Target, a ribbon-helix-helix domain-containing protein from Pseudomonadota: MCQIFASTDPELFAPVTRSVRIAGVVTSVRLEAMFWSRLDEIAASQQMPTGRFLSVLYDEVVELRGEIGNFASLLRVICCRHAETSAAAAGRRMLDSSAA

Starting design, an 81-residue minibinder: SRAEARAEFERLLARLEALAAEVLAHPGVSSQEKAQTRRSIRKLQRVKRRRDLSAAEYQRYSILIEWLFPRNKEILEEANQ

The predicted pose of the binder on its target:
């Protein structure tokens, strides 16, 4: 699936704040709407709600590093890296499915 | 599939180990950052030895490795200044 929707759609760039319970603390996370859409897709692929996915991800990062600096920045990096990997994988799946 | 997710995790971990070796060998990187890097690698190597992870779990660890790449590159760039 191509992630490129109308890149000029102003709603994709609108900042959105969601409250997420992370390590027992309600934390506000502010990201552009397009990143929330990407996170929702990633969480769905993990078969869990986005809030839980972020909480699990946070705990795993703290376990690996002992701390998290800017969680929003971490999430943006993850979205970008995942999009690159998914685009490559989607291209392979499209070619494979056409070979039926 | 679980096998594909495990293979991708192992591939990403091998690349991270190579970058981490640069961090650990660099004289400009603090001993504290080196200790954190060793801890992260040891944790991920323990994950690699497990056989009970689901595809989703492998994918989450792969996501974490992808985040660690730019973090380690920043550490090296700062140490080179």
């Amino acid at each position: 699936m191509c992630q490129i929707f109308a890149s000029t759609d102003p709603e994709l760039f609108a900042p959105v704040t969601r409250s997420v319970r992370i390590a027992g603390v309600v934390t506000s996370v502010r990201l552009e709407a397009m990143f929330w859409s990407r996170l929702d897709e990633i969480a769905a692929s993990q078969q869990m709600p986005t809030g839980r996915f972020l909480s699990v991800l946070y705990d795993e990062v703290v376990e690996l590093r002992g701390e998290i600096g800017n969680f929003a920045s971490l999430l943006r990096v993850i979205c970008c890296r995942h999009a690159e990997t998914s685009a490559a994988a989607a291209g392979r799946r499209m070619l494979d499915s056409s070979a039926a | 599939s679980r096998a594909e997710a495990r293979a991708e995790f192992e591939r990403l971990l091998a690349r991270l180990e190579a970058l981490a070796a640069e961090v650990l060998a660099h004289p400009g990187v603090s001993s504290q950052e080196k200790a954190q890097t060793r801890r992260s690698i040891r944790k991920l190597q323990r994950v690699k030895r497990r056989r009970d992870l689901s595809a989703a779990e492998y994918q989450r660890y792969s996501i974490l490795i992808e985040w660690l790449f730019p973090r380690n590159k920043e550490i090296l760039e700062e140490a080179n200044q």

The site is mostly helical. The target offers a nonpolar patch (Leu57, Val61, Leu64, Leu74, Val77, Ile78) bordered by Gln46, Glu60, Glu63, Arg65 and Arg81, and the binder meets it with helices 2 and 3. All structures and binding effects here are computed, not measured. Each variant is built on, and compared with, the best design so far, called the template.

The first variant, E66L, replaces a glutamate in binder helix 3 that rests against target Arg81. It is predicted to bind worse. No reliable pose emerges, perhaps because leucine is a poor neighbor for a charged arginine.

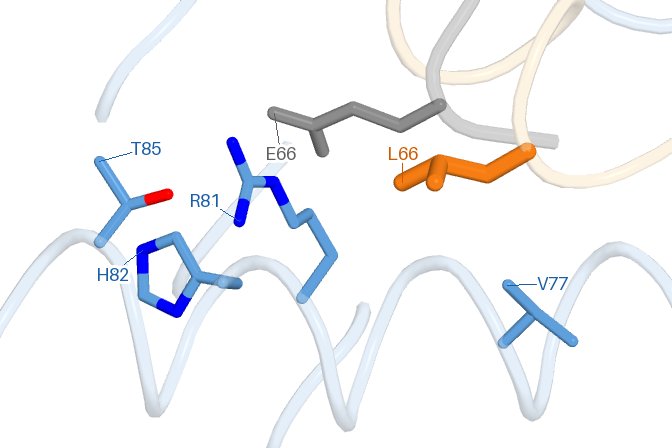
E66L near target Arg81, with the old side chain in gray, the new one in orange and target residues in blue. The close-ups each come from a single predicted structure, whose polar contacts are dashed; some don't hold up in repeat predictions, and the text doesn't count them.

T37N/L68P alters binder Thr37, which grazes target Arg65, and Leu68, which packs against it. Predicted affinity decreases. Neither new residue holds a contact, and binder Glu66 leaves target Arg81. Proline may distort helix 3, although it is not tested alone.

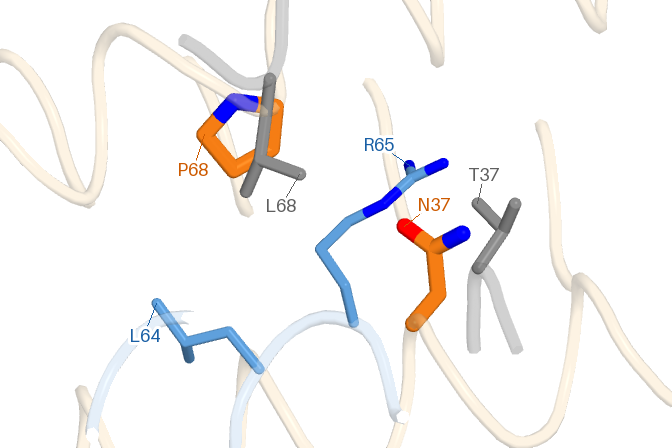
T37N/L68P beside target Leu64 and Arg65.

Q45R/N72D changes binder residues in helices 2 and 3 that have no stable contact. Predicted binding is essentially unchanged. Binder Arg45 stays clear of the target, and Asp72 only brushes target Arg65.

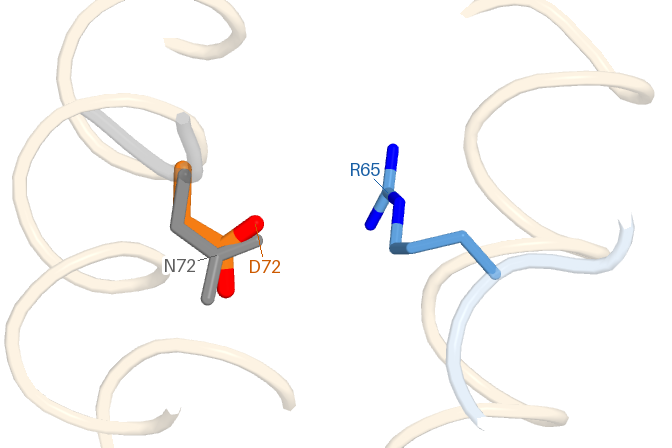
N72D with target Arg65.

In Q32K/A56E, binder Gln32 starts without a partner, while Ala56 lies against target Gln46. The pair is predicted to be helpful and becomes the template. Binder Glu56 hydrogen-bonds to target Gln47 and, through backbone, to Gln46, while Lys32 just reaches target Glu67. Binder Gln36 and Arg39 also gain contacts around that loop. Either substitution could be responsible.

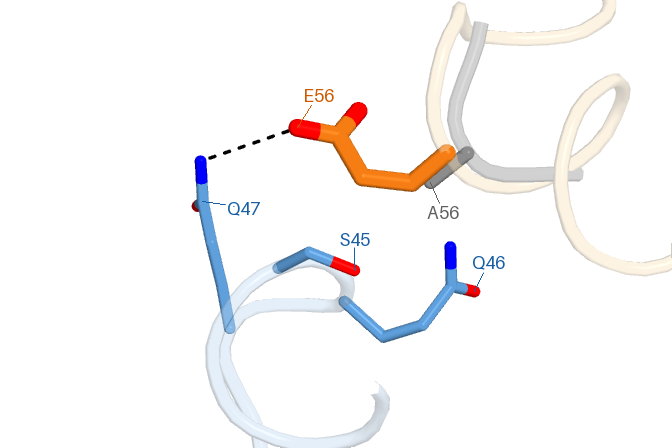
A56E beside target Ser45, Gln46 and Gln47.

Q59V/I63L modifies helix 3, where binder Gln59 skims target Ser45 and Gln46, and Ile63 sits on target Ile78. Predicted affinity increases, and both substitutions are kept. Binder Leu63 reaches target His82 as well as Ile78, Val59 remains marginal, and Arg60 now packs against target Gln46. Leucine's shape may fit better, but its share of the gain is unknown.

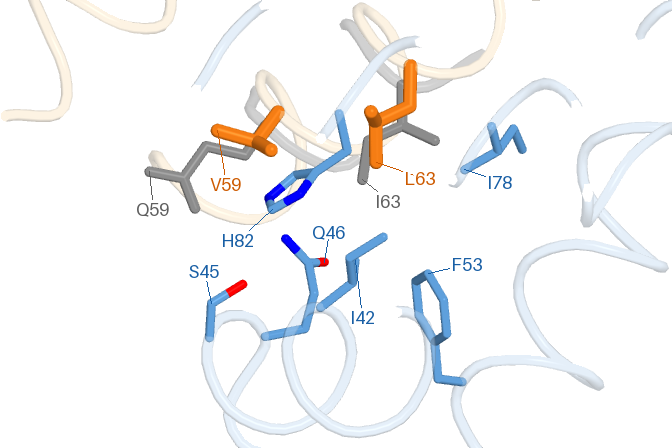
Q59V/I63L with target Gln46, Ile78 and His82.

Y58A removes an aromatic ring from binder helix 3 that has no lasting contact with the target. Predicted binding is improved, so Ala58 joins the template. Alanine makes no contact either, leaving the gain unexplained by the interface.

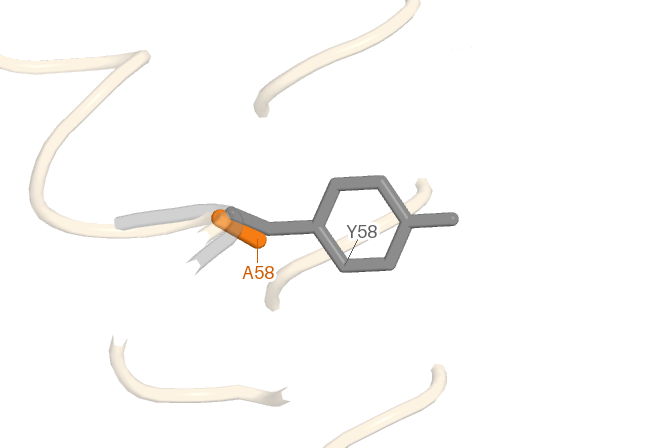
Y58A, with no target residue close enough to draw.

E56I/E66F replaces binder Glu56, on target Gln46, and Glu66, now salt-bridged to target Arg81. This variant is predicted to bind far worse. Both new side chains still pack at these spots, but that salt bridge is gone, as are hydrogen bonds from binder Gln36 and Ser40. Together with E66L, this suggests that nonpolar residues suit position 66 poorly, though Ile56 may contribute.

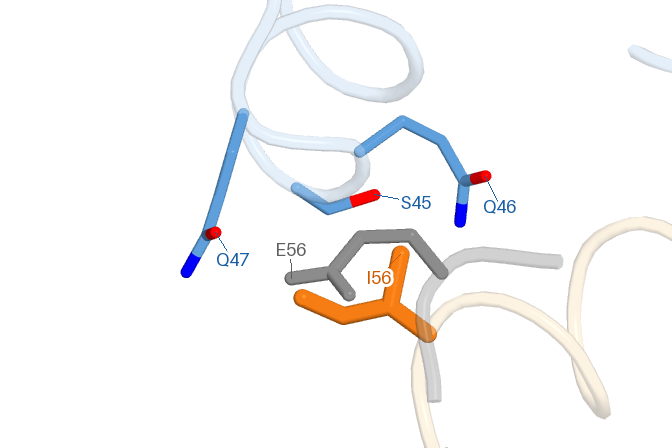
E56I near target Gln46 and Gln47.

E56A/E66D shortens the same glutamates, facing target Gln46 and Arg81. The change is predicted to be harmless, with no gain. Binder Ala56 keeps the backbone hydrogen bond and Asp66 keeps the salt bridge, so the Glu56 side chain appears dispensable.

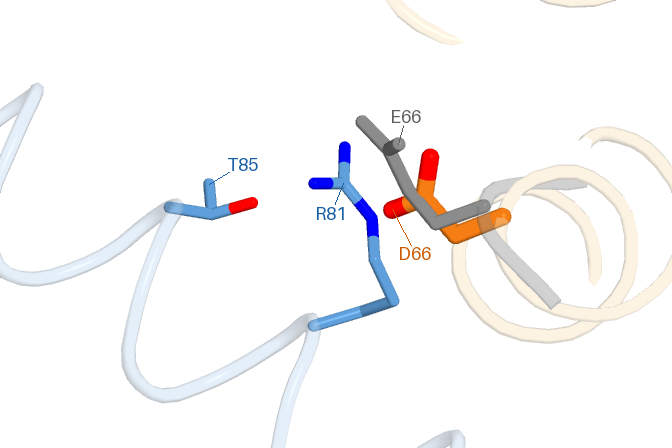
E66D with target Arg81 and Thr85.

Binder Trp67 spans target Val61, Arg65, Leu74 and Val77, and W67Y gives it a smaller ring. Predicted binding is reduced. Tyrosine retains only Leu74 and Val77, so the broad indole is probably needed to cover the patch.

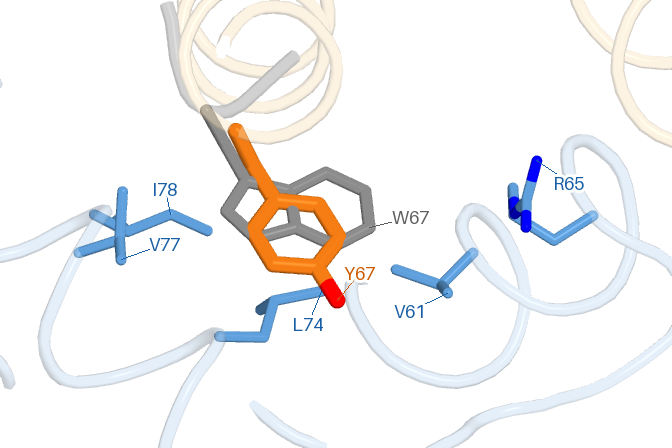
W67Y among target Val61, Arg65, Leu74, Val77 and Ile78.

R71E reverses the charge of binder Arg71, which sits close to the likewise positive target Arg65. Predicted affinity stays about level. Glu71 does form a salt bridge with Arg65, but an ion pair may be worth little if water competes for both partners.

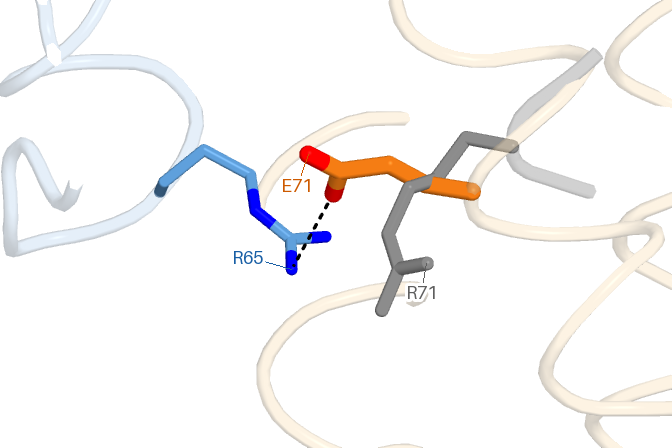
R71E next to target Arg65.

E56S/R60V changes binder Glu56, on target Gln46, along with Arg60, which hydrogen-bonds to Gln46, lies over target Phe53 and Val56, and pairs with target Glu60. The combination is predicted to be harmful. The pose shifts: binder Ser56 hydrogen-bonds to target Ser45 and Gln46, while Val60 touches only target Ile78. Since position 56 tolerates alanine, losing arginine's reach and charge is the likelier cause.

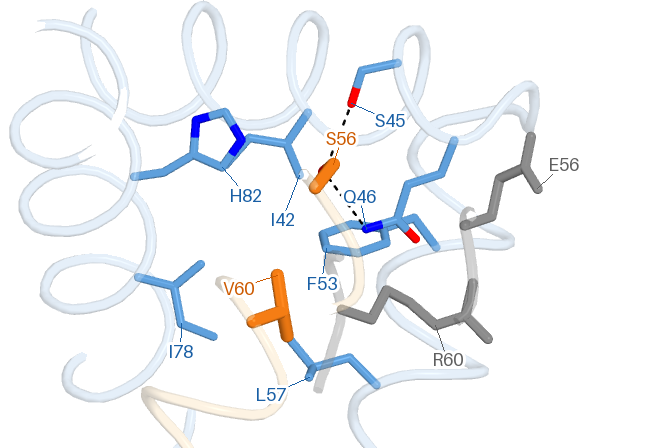
E56S/R60V with target Ser45, Gln46, Phe53 and Ile78.

E33R/L68V involves binder Glu33 and Leu68, each in light contact with target Arg65. Predicted affinity decreases sharply. The binder moves, with Val68 against target Leu64 and Arg65, Arg33 unpartnered, and hydrogen bonds to target Gln46, Glu63 and Glu67 lost. Charge repulsion at 33 or valine's weak helix preference could each be involved.

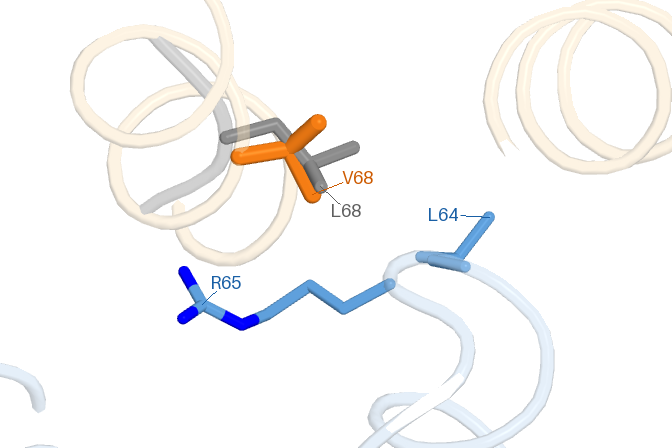
L68V near target Leu64 and Arg65, with the old binder laid onto the new pose.

In S40L/Y61H, the outgoing binder Ser40 hydrogen-bonds to the backbone of target Leu64, and Tyr61 leans on target Glu60. Predicted binding is about the same. His61 keeps that contact, whereas Leu40 hardly meets the target. A new hydrogen bond from binder Lys43 to the backbone of target Glu63 may offset some losses.

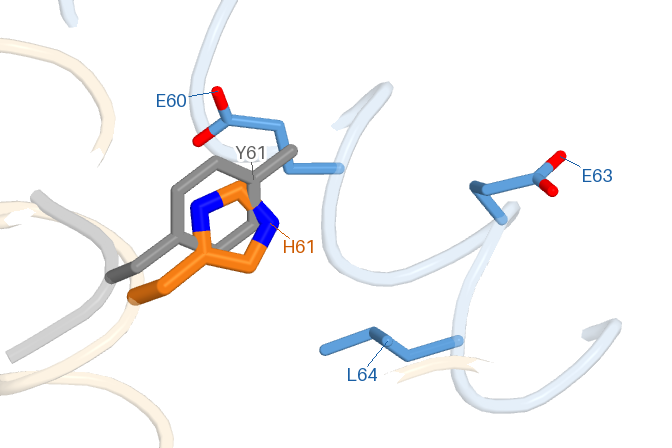
Y61H beside target Glu60, Glu63 and Leu64.

E66R puts a positive charge where binder Glu66 pairs with target Arg81. The substitution is predicted to be neutral. Arg66 still packs against Arg81 without the salt bridge, suggesting that polarity matters more here than the sign of the charge.

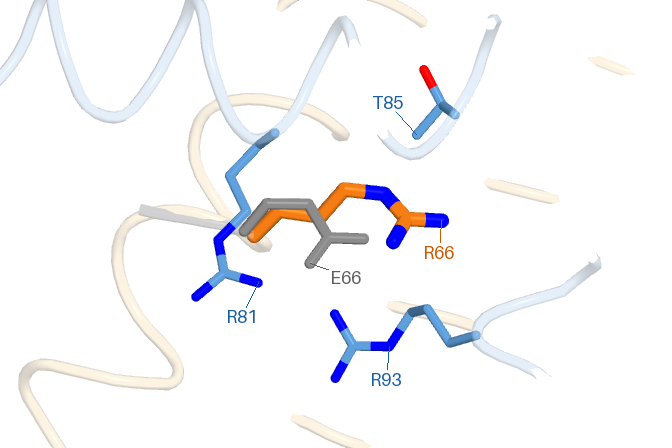
E66R with target Arg81, Thr85 and Arg93.

A35R/P70Q alters binder Ala35 in helix 2 and Pro70 in helix 3, neither in steady contact with the target. The variant is predicted to bind better and becomes the template. The new residues also stay off the target, but binder Leu64 gains packing on target Val61. Removing proline may regularize helix 3, though the substitutions are not tested separately.

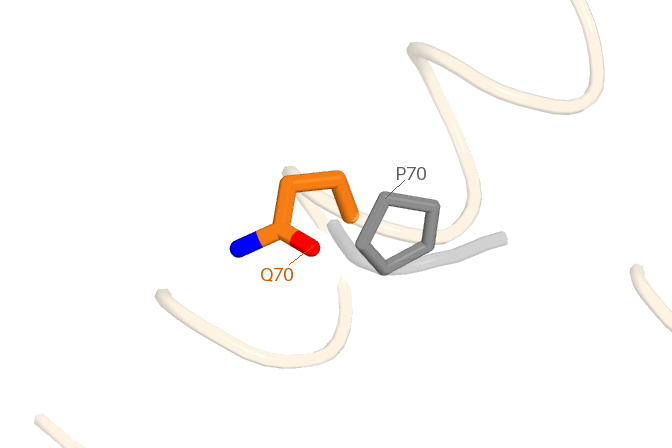
P70Q, with no target residue near enough to show.

R39W/W67L replaces binder Arg39, which runs along target Glu63 through Gly66, and Trp67, on the nonpolar patch. Predicted binding is greatly reduced. Binder Trp39 loses target Arg65 and Gly66, while Leu67 reaches target Ile78 but gives up Val61 and Arg65. Polar links from binder Lys32, Glu33 and Gln36 also break. The result echoes W67Y, although Trp39 may add to the loss.

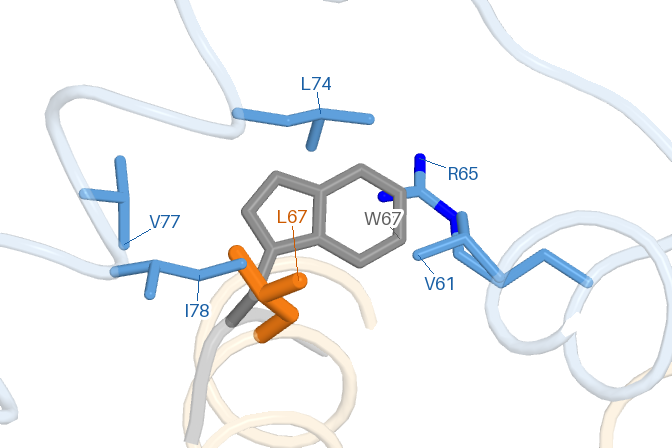
R39W/W67L, showing position 67 among target Val61, Arg65, Leu74, Val77 and Ile78.

E4A/N72D changes binder Glu4 in helix 1 and Asn72 in helix 3, both lacking steady target contacts. Predicted affinity holds about even. Neither replacement engages the target, consistent with both positions being peripheral.

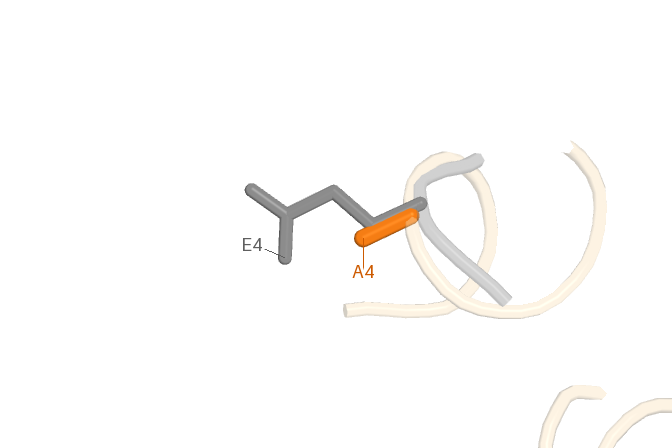
E4A, with no target residue within drawing range.

Q36D/V59Q replaces binder Gln36, hydrogen-bonded to target Arg65 and Glu67, and Val59, at the fringe of target Gln46. It is predicted to bind about equally well. Binder Asp36 pairs with target Arg65 and Gln59 hydrogen-bonds to target Gln46. However, Asp36 also nears the negative target Glu67, and binder Arg39 loses contacts, so gains and losses may cancel.

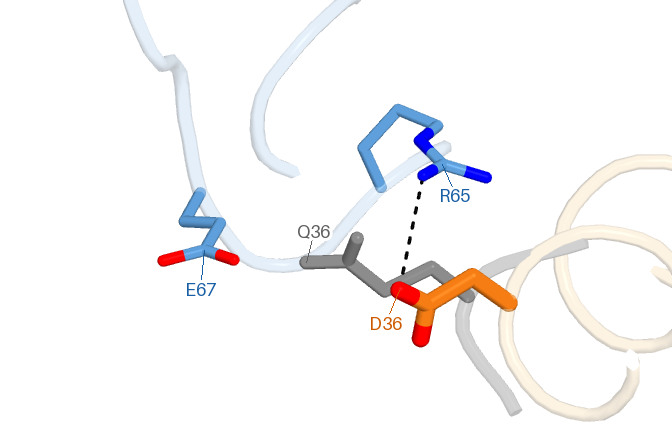
Q36D with target Arg65 and Glu67.

The best design carries Q32K/A35R/A56E/Y58A/Q59V/I63L/P70Q and is predicted to bind far better than the starting design: SRAEARAEFERLLARLEALAAEVLAHPGVSSKEKRQTRRSIRKLQRVKRRRDLSAEEAVRYSLLIEWLFQRNKEILEEANQ

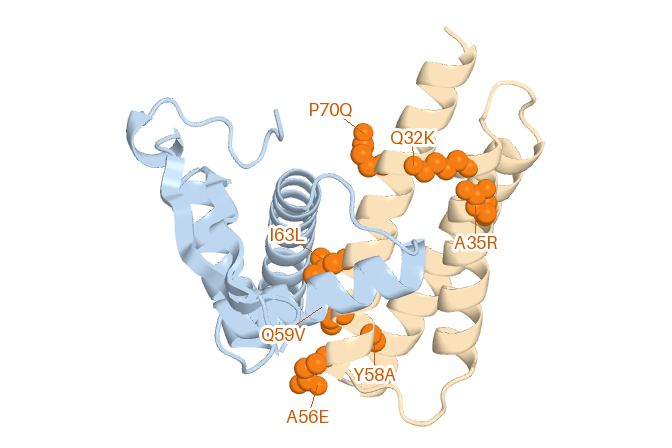
The final complex, with the target in pale blue, the binder in pale orange and side chains that differ from the start as orange spheres.

The predictions favor a binder that covers the target's nonpolar patch from helix 3: tryptophan at 67 over Val61, Leu74 and Val77, leucine at 64 against Leu57 and Val61, and leucine at 63 on Ile78. Beside these, they favor arginine at binder position 60, reaching target Gln46 and Glu60, and a charged residue of either sign at 66, facing target Arg81. In helix 2, polar Lys32, Glu33, Gln36, Arg39 and Lys43 engage the target from Glu63 to Glu67. Away from the interface, the predictions prefer Ala58 and the Arg35/Gln70 combination.

The changes to avoid, by these predictions, are smaller side chains at binder position 67 and nonpolar ones at 66. Replacing binder Arg39, Arg60 or Leu68, or reversing the charge of Glu33, also looks risky, though each is seen only alongside another substitution. Extra salt bridges to target Arg65 bring no clear predicted gain.